# Minibinder design review: Migration and invasion enhancer 1

The target was Migration and invasion enhancer 1 from Culicidae, possibly a single domain of it.

Target sequence: MENIVKNENINVTPQTRVEIEYCNICNSKPQCLELATIIRERIPDAEVVCRSGRRGSFEVQINDTLVHSKLSSLAFPDYEQVVENVRNAKEGRPVQTVAQQPITECVVQ

Starting binder: SDEKEEIKAEYEEWKDILRRNVKENGPSKEKAEAYAKEISASFLEAFKEAAPDDKEEIEEFEKMLDKFIKELLDELD

Folding the sequences together gives this model.
């Protein structure tokens, strides 16, 4: 398991850190791992941390800026817009609140 | 046995958070229903895993989950 520790005074390229709070009892960890995988594949030097937290949560912060809250929006975020915000943060551009996933139900029985 | 009570306590907290969100933000009935059903299903599965042999308690908890969803949706009209 990797420990992600902020170190001061390394000024070559600021490391982009993504922290995702998810609800373990709601079984949202797979969504966190899926999003983390996408971010790491697209932006390999980004650090992504999945952390169990509040019930009903899926809260995405990029460098301590909240870009999505399931507690507020009642929905998971648009993954592509999260990736775009991570890229913006890496390049020193502002991040913005991401769009929500549409309500889609896949009924299998 | 204590896991069941923890799950019930977590459920009560979640209900309070959702009620406040509904009151403050007035989400669409469709969005609130989808979210409430998703999270309630996860609570039910956690309860079943914690106490798989407690059929009466599982049934009672499921009824509580369904009742809350109905009450929430009735408030949203």
């Amino acid at each position: 398991m990797e420990n992600i520790v902020k170190n001061e005074n390394i000024n070559v390229t600021p490391q982009t850190r993504v922290e995702i709070e998810y609800c373990n009892i709601c079984n949202s960890k797979p969504q966190c791992l899926e999003l983390a995988t996408i971010i790491r594949e697209r932006i390999p030097d980004a650090e992504v941390v999945c952390r169990s937290g509040r019930r009903g949560s899926f809260e995405v912060q990029i460098n301590d800026t909240l870009v999505h809250s399931k507690l507020s929006s009642l929905a998971f975020p648009d993954y592509e817009q999260v990736v775009e915000n991570v890229r913006n943060a890496k390049e020193g551009r502002p991040v913005q609140t991401v769009a929500q996933q549409p309500i889609t139900e896949c009924v299998v029985q | 046995s204590d896991e069941k009570e923890e799950i019930k306590a977590e459920y009560e907290e979640w209900k309070d958070i959702l009620r406040r969100n509904v009151k403050e933000n007035g989400p669409s009935k469709e969005k609130a229903e989808a979210y409430a059903k998703e999270i309630s299903a996860s609570f039910l599965e956690a309860f079943k895993e914690a106490a798989p042999d407690d059929k009466e308690e599982i049934e009672e908890f499921e009824k509580m989950l369904d009742k809350f969803i109905k009450e929430l949706l009735d408030e949203l009209d």

All structures and binding effects described here were computed rather than measured, so each is a prediction.

## Helix 2 and its neighbors along the target surface

The first variant carried F43P, replacing a helix 2 ring that rested against target I25 and R55. In the computational screen, it was predicted to bind far more weakly than the starting design, which remained the current lead. No reliable bound arrangement emerged. Proline probably both removed packing and disrupted the helix.

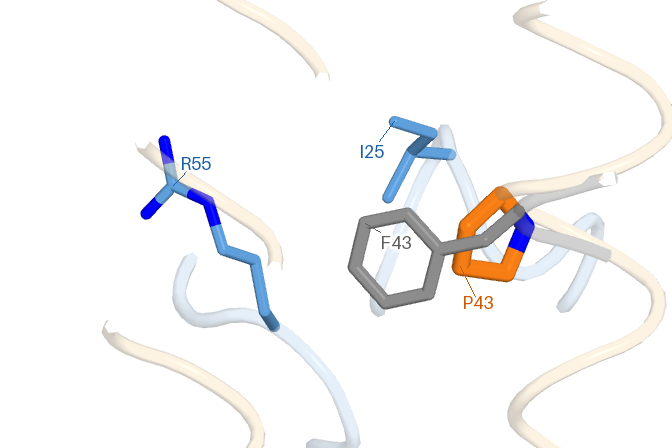
F43P is overlaid on the earlier pose near target I25 and R55, with the old side chain gray, the new one orange and target residues blue. Here and below, any dashes link polar atoms that lie close in one sampled model; some don't hold up in repeat predictions, and the text doesn't count them.

Next came I17N, A32L and I39E. Binder I17 and A32 grazed target L71 and L74 respectively, while I39 lay against target C26 and G56. So mutated, the binder was expected to bind far less readily than the current lead. Its placement was uncertain; burying a charge at position 39 was one plausible cost.

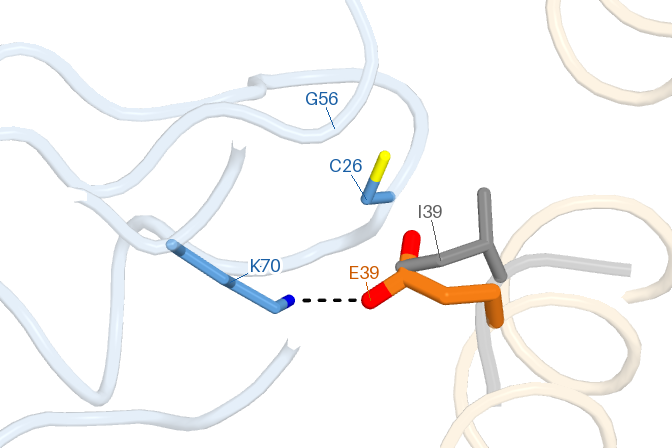
I39E is shown with target C26, G56 and K70.

Y35L replaced a tyrosine that hydrogen-bonded to the target G56 backbone and packed against target G56, K70 and L74. The modelled grip loosened greatly, leaving no dependable pose. Leucine has neither the hydroxyl nor the broad ring, and either loss could have mattered.

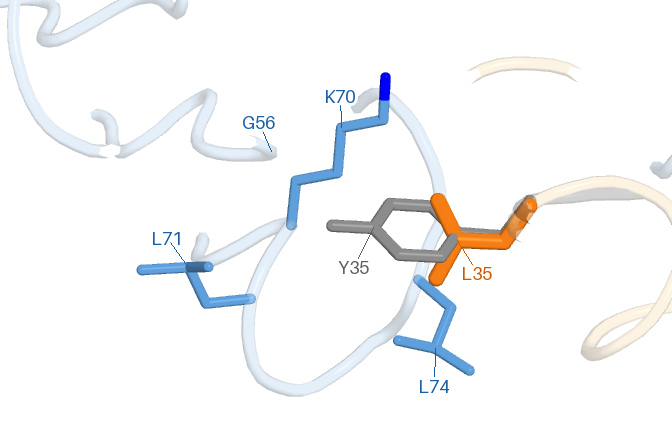
Y35L is overlaid on the earlier pose beside target G56, K70, L71 and L74.

N21D, A34Q and A46G came together. Binder N21 had hydrogen-bonded to the backbone of target L71 and S72, A34 had brushed target I103, and A46 had leaned on target I25. The predicted complex appeared far less stable than the current lead's and had no clear geometry. Aspartate's inability to donate a hydrogen bond or glycine's loosening of the helix may have contributed.

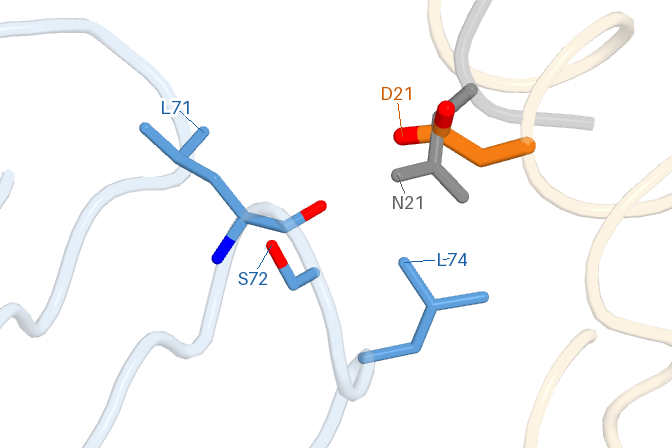
N21D is shown with target L71, S72 and L74.

L18M, I39L and S42R changed residues touching target L74, target C26 and G56, and target C26 respectively, with S42 also hydrogen-bonding to the C26 backbone. Against the current lead, predicted binding was judged worse. The new contacts could not be established. Arginine was the most drastic substitution, but its effect was not isolated.

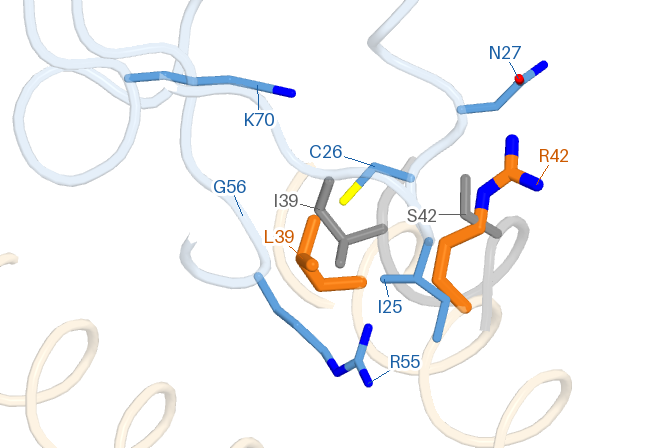
S42R and I39L are shown with target residues including I25, C26 and G56.

W14N, Y35L and S42D replaced the tryptophan against target R55, the tyrosine at target G56 and the serine at target C26. The screen predicted much weaker binding, without a trustworthy pose. Y35L had been very costly alone, so little could be inferred about its companions.

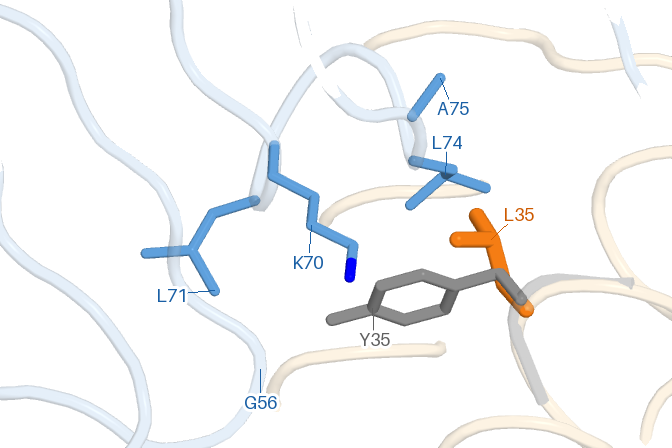
Y35L is overlaid on the earlier pose near target G56, K70, L71, L74 and A75.

Y35H altered the same tyrosine, alongside E6K and M64E at positions with no lasting target contact. The computed grip loosened, and the binder could not be placed reliably. Histidine may have been too short to reach target G56, though M64E could also have disturbed the binder's fold.

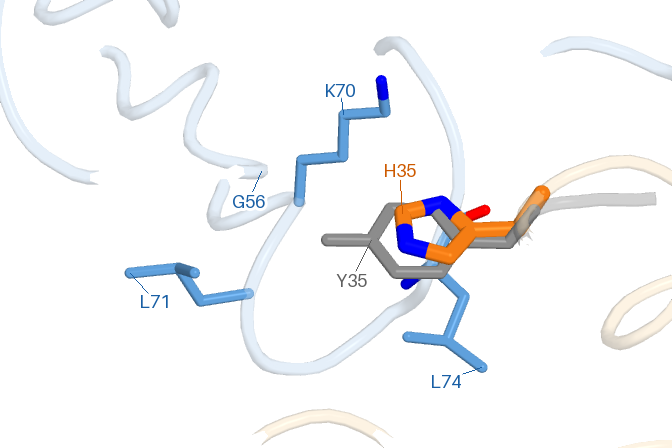
Y35H is shown with target G56, K70, L71 and L74.

N21L, E38F and I39Y replaced the amide bonded to target L71 and S72, the acid paired with target K70, and the isoleucine against target C26 and G56. This binder was expected to bind far less readily, so the starting design stayed the current lead. No convincing pose was found, perhaps because polar interactions were lost while bulky rings were added.

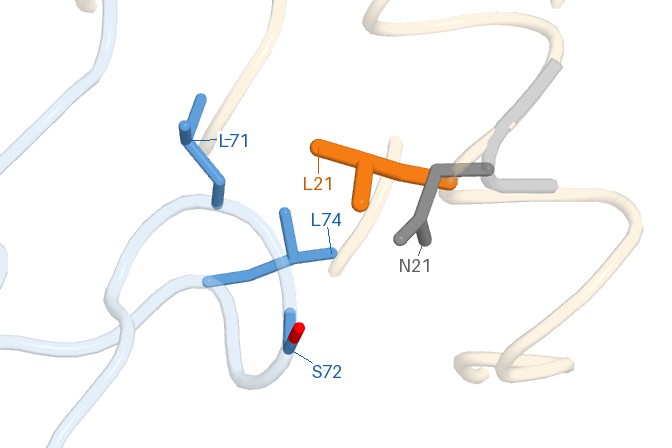
N21L is shown with target L71, S72 and L74.

## Around target L74 and R55

K31T shortened a lysine that hydrogen-bonded to target Q100 and lay along target L74 and I103. The modelled complex appeared about as stable as the current lead's, and the mutation was not kept. Threonine retained the packing but lost the hydrogen bond, while binder S42 gained contact with target I25. The Q100 bond therefore seemed dispensable or easily offset.

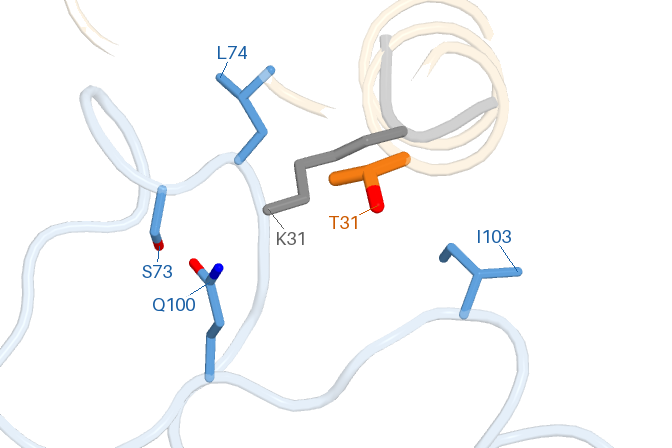
K31T is shown with target S73, L74, Q100 and I103.

E10D, A32V and F43M were combined. Binder E10 had formed a salt bridge with target R55, A32 had grazed target L74, and F43 had met target I25 and R55. Predicted binding was judged better, and this variant became the current lead. D10 kept the bridge, V32 still only brushed L74, and M43 packed against R55 alone; binder L18 and K31 lost their packing with L74. A shorter acid and a flexible methionine may have fitted around the arginine better, but no single mutation could be credited.

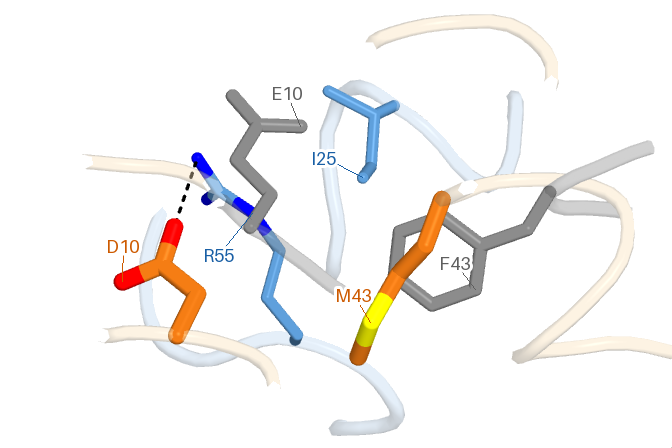
E10D and F43M are shown with target I25 and R55.

N25D changed a helix 1 residue with no persistent target contact. The screen predicted stronger binding, and the mutation joined the current lead. D25 also stayed clear of the target, but binder L18 regained target L74 and binder N21 lost its hydrogen bond to target S72. These shifts did not clearly explain the gain.

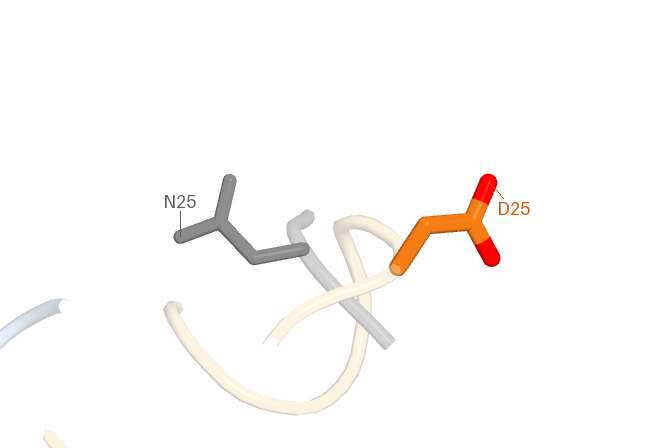
N25D is shown with the old binder overlaid on the new pose and no target residue near enough to draw.

## Polar contacts and the interface rim

E30D, A34G and E38Q altered two positions without steady target contacts and the glutamate that bridged to target K70. The modelled grip loosened sharply. Q38 only skimmed target C26, and binder S42 no longer packed against that cysteine. Losing the salt bridge was a likely cause, although glycine may also have weakened helix 2.

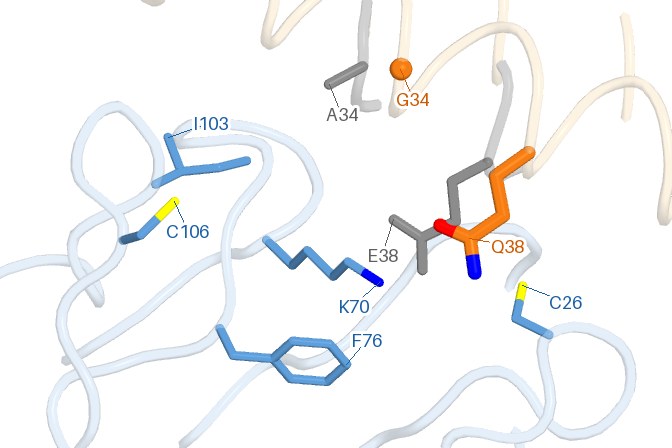
E38Q and A34G are shown with target residues including C26, K70 and I103.

N21E replaced the asparagine that now hydrogen-bonded to the target L71 backbone and rested against target S72. The computed complex appeared far less stable than the current lead's, with no well-defined pose. A longer, charged side chain unable to donate a hydrogen bond probably suited this stretch of backbone poorly.

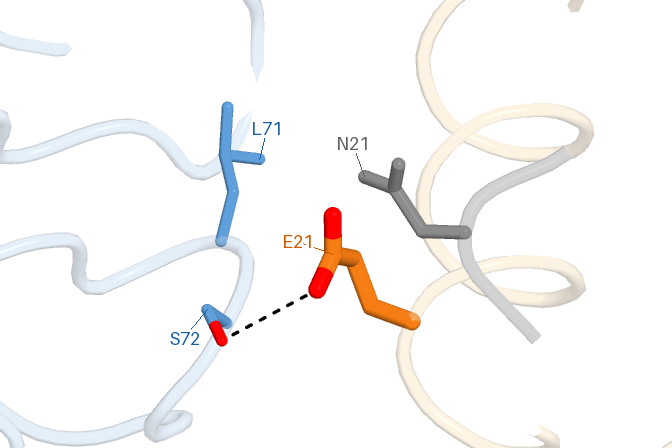
N21E is shown with target L71 and S72.

A41V enlarged a helix 2 residue that made no sustained target contact. Predicted binding was judged far worse, and the binder's position became uncertain. The contacts offered no explanation, though valine's lower helix propensity may have played a part.

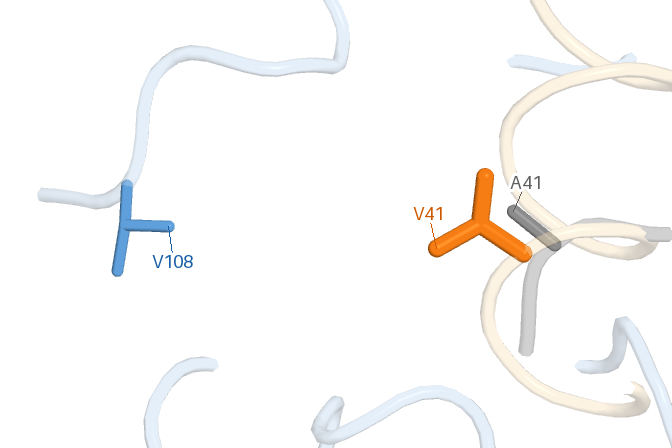
A41V is shown with target V108.

D10E lengthened the acid paired with target R55, restoring the starting residue. The screen predicted far weaker binding and gave no reliable pose. Glutamate had made that bridge in the starting design, so the preference for aspartate may have depended on the other mutations now present.

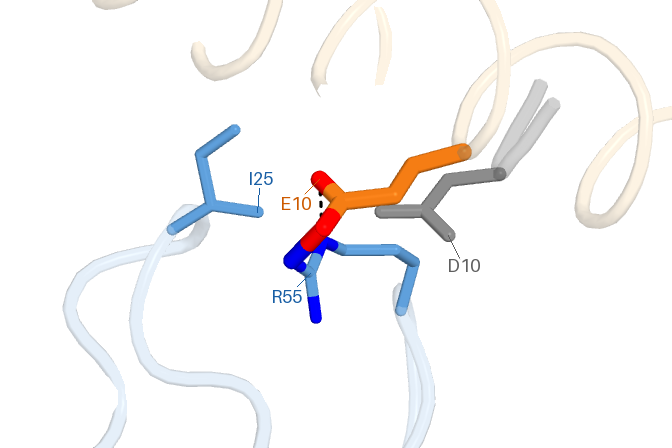
D10E is shown with target I25 and R55.

## The target I25–C26 loop and the wider binding face

S42Y placed a ring where serine had nestled against target I25 and C26. The binder was then expected to bind less readily than the current lead. Tyrosine kept both contacts and reached target N27, while binder I39 gained target C26. The added contacts did not account for the result; the ring may have crowded the loop.

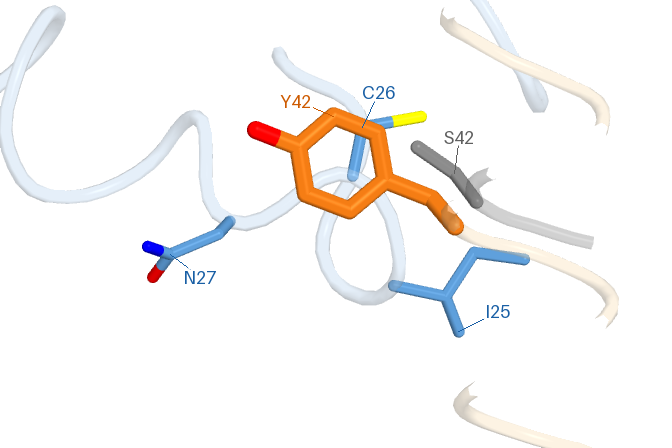
S42Y is shown with target I25, C26 and N27.

N21Q, E30A and M43F changed the amide at target L71 and S72, a glutamate without steady contact, and the methionine that in the current lead touched target I25 and R55. The predicted grip loosened greatly. Q21 kept S72 but lost the L71 hydrogen bond, F43 met only R55, and binder I17 and V32 lost their packing against target L71 and L74. The longer amide may have shifted this end of the interface, but the mutations were not separated.

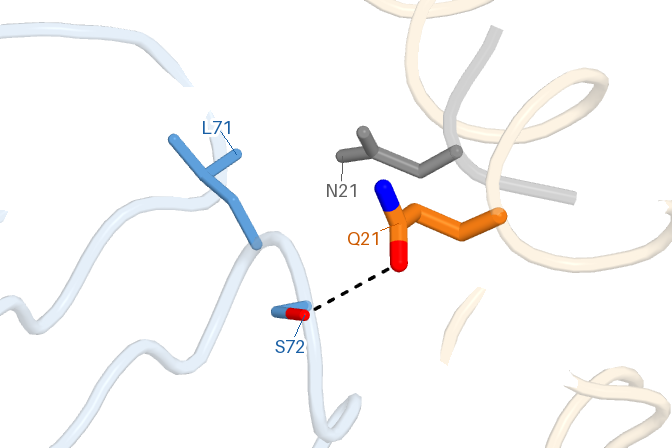
N21Q is shown with target L71 and S72.

K31W, V32L and S42Q enlarged residues that touched target Q100 and I103, target L74, and target I25 and C26 respectively. The modelled complex appeared far less stable than the current lead's. No dependable pose emerged, and crowding at any of these sites was plausible.

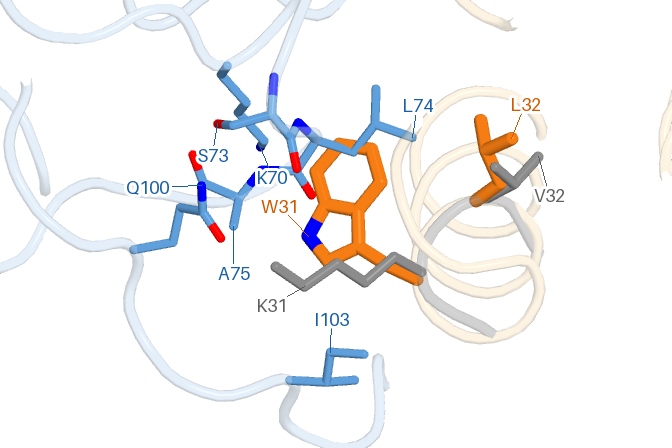
K31W and V32L are overlaid on the earlier pose near target residues including L74, Q100 and I103.

I7L changed a helix 1 residue with no regular target contact. Predicted binding was judged better, and the variant became the current lead. L7 lightly touched target I25 and R55. Those contacts seemed too slight to explain the gain fully, and leucine's stronger helix preference may have helped.

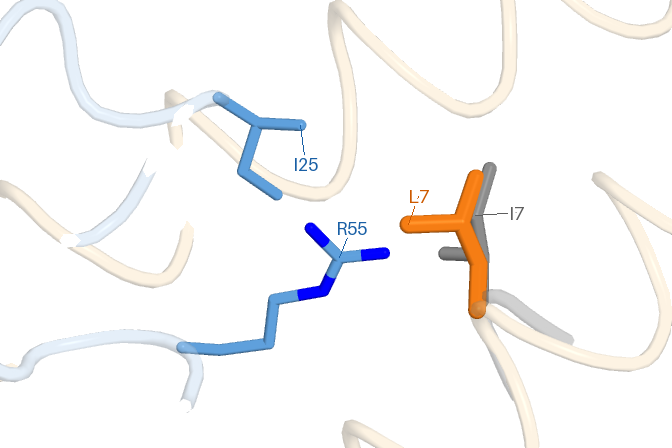
I7L is shown with target I25 and R55.

## The whole interface

The best design carried I7L, E10D, N25D, A32V and F43M. It was predicted to bind far better than the start, with a confidently modelled interface.

Final binder: SDEKEELKADYEEWKDILRRNVKEDGPSKEKVEAYAKEISASMLEAFKEAAPDDKEEIEEFEKMLDKFIKELLDELD

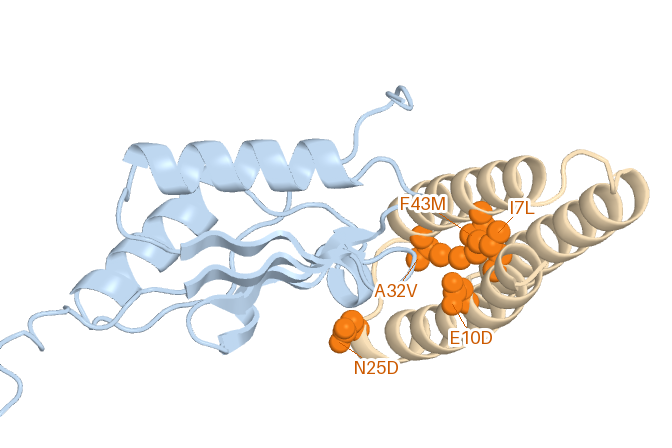
The final complex is shown with the target pale blue, the binder pale orange and the mutated side chains as orange spheres.

The predictions favored a binder with precisely sized polar anchors: Y35 at the target G56 backbone, N21 at the target L71 backbone and the short acid D10 at target R55, each supported by a single mutation. An acid at position 38 for target K70 also seemed preferred, though it was only changed alongside other residues.

Around these anchors, the favored design placed hydrophobic side chains of moderate size: I17 against target L71, L18, P27 and V32 around target L74, I39 against target G56 and M43 against target R55. Small S42 and A46 faced the target I25–C26 loop. At the margins, the predictions preferred binder L7, D25 and A41, and tolerated threonine at position 31.

They disfavored proline at binder position 43, leucine at 35, glutamate at 21 or (in the later background) at 10, valine at 41 and bulk at 42. Every variant that replaced N21, Y35, E38, I39 or S42 was predicted to bind less well, even one that added contacts.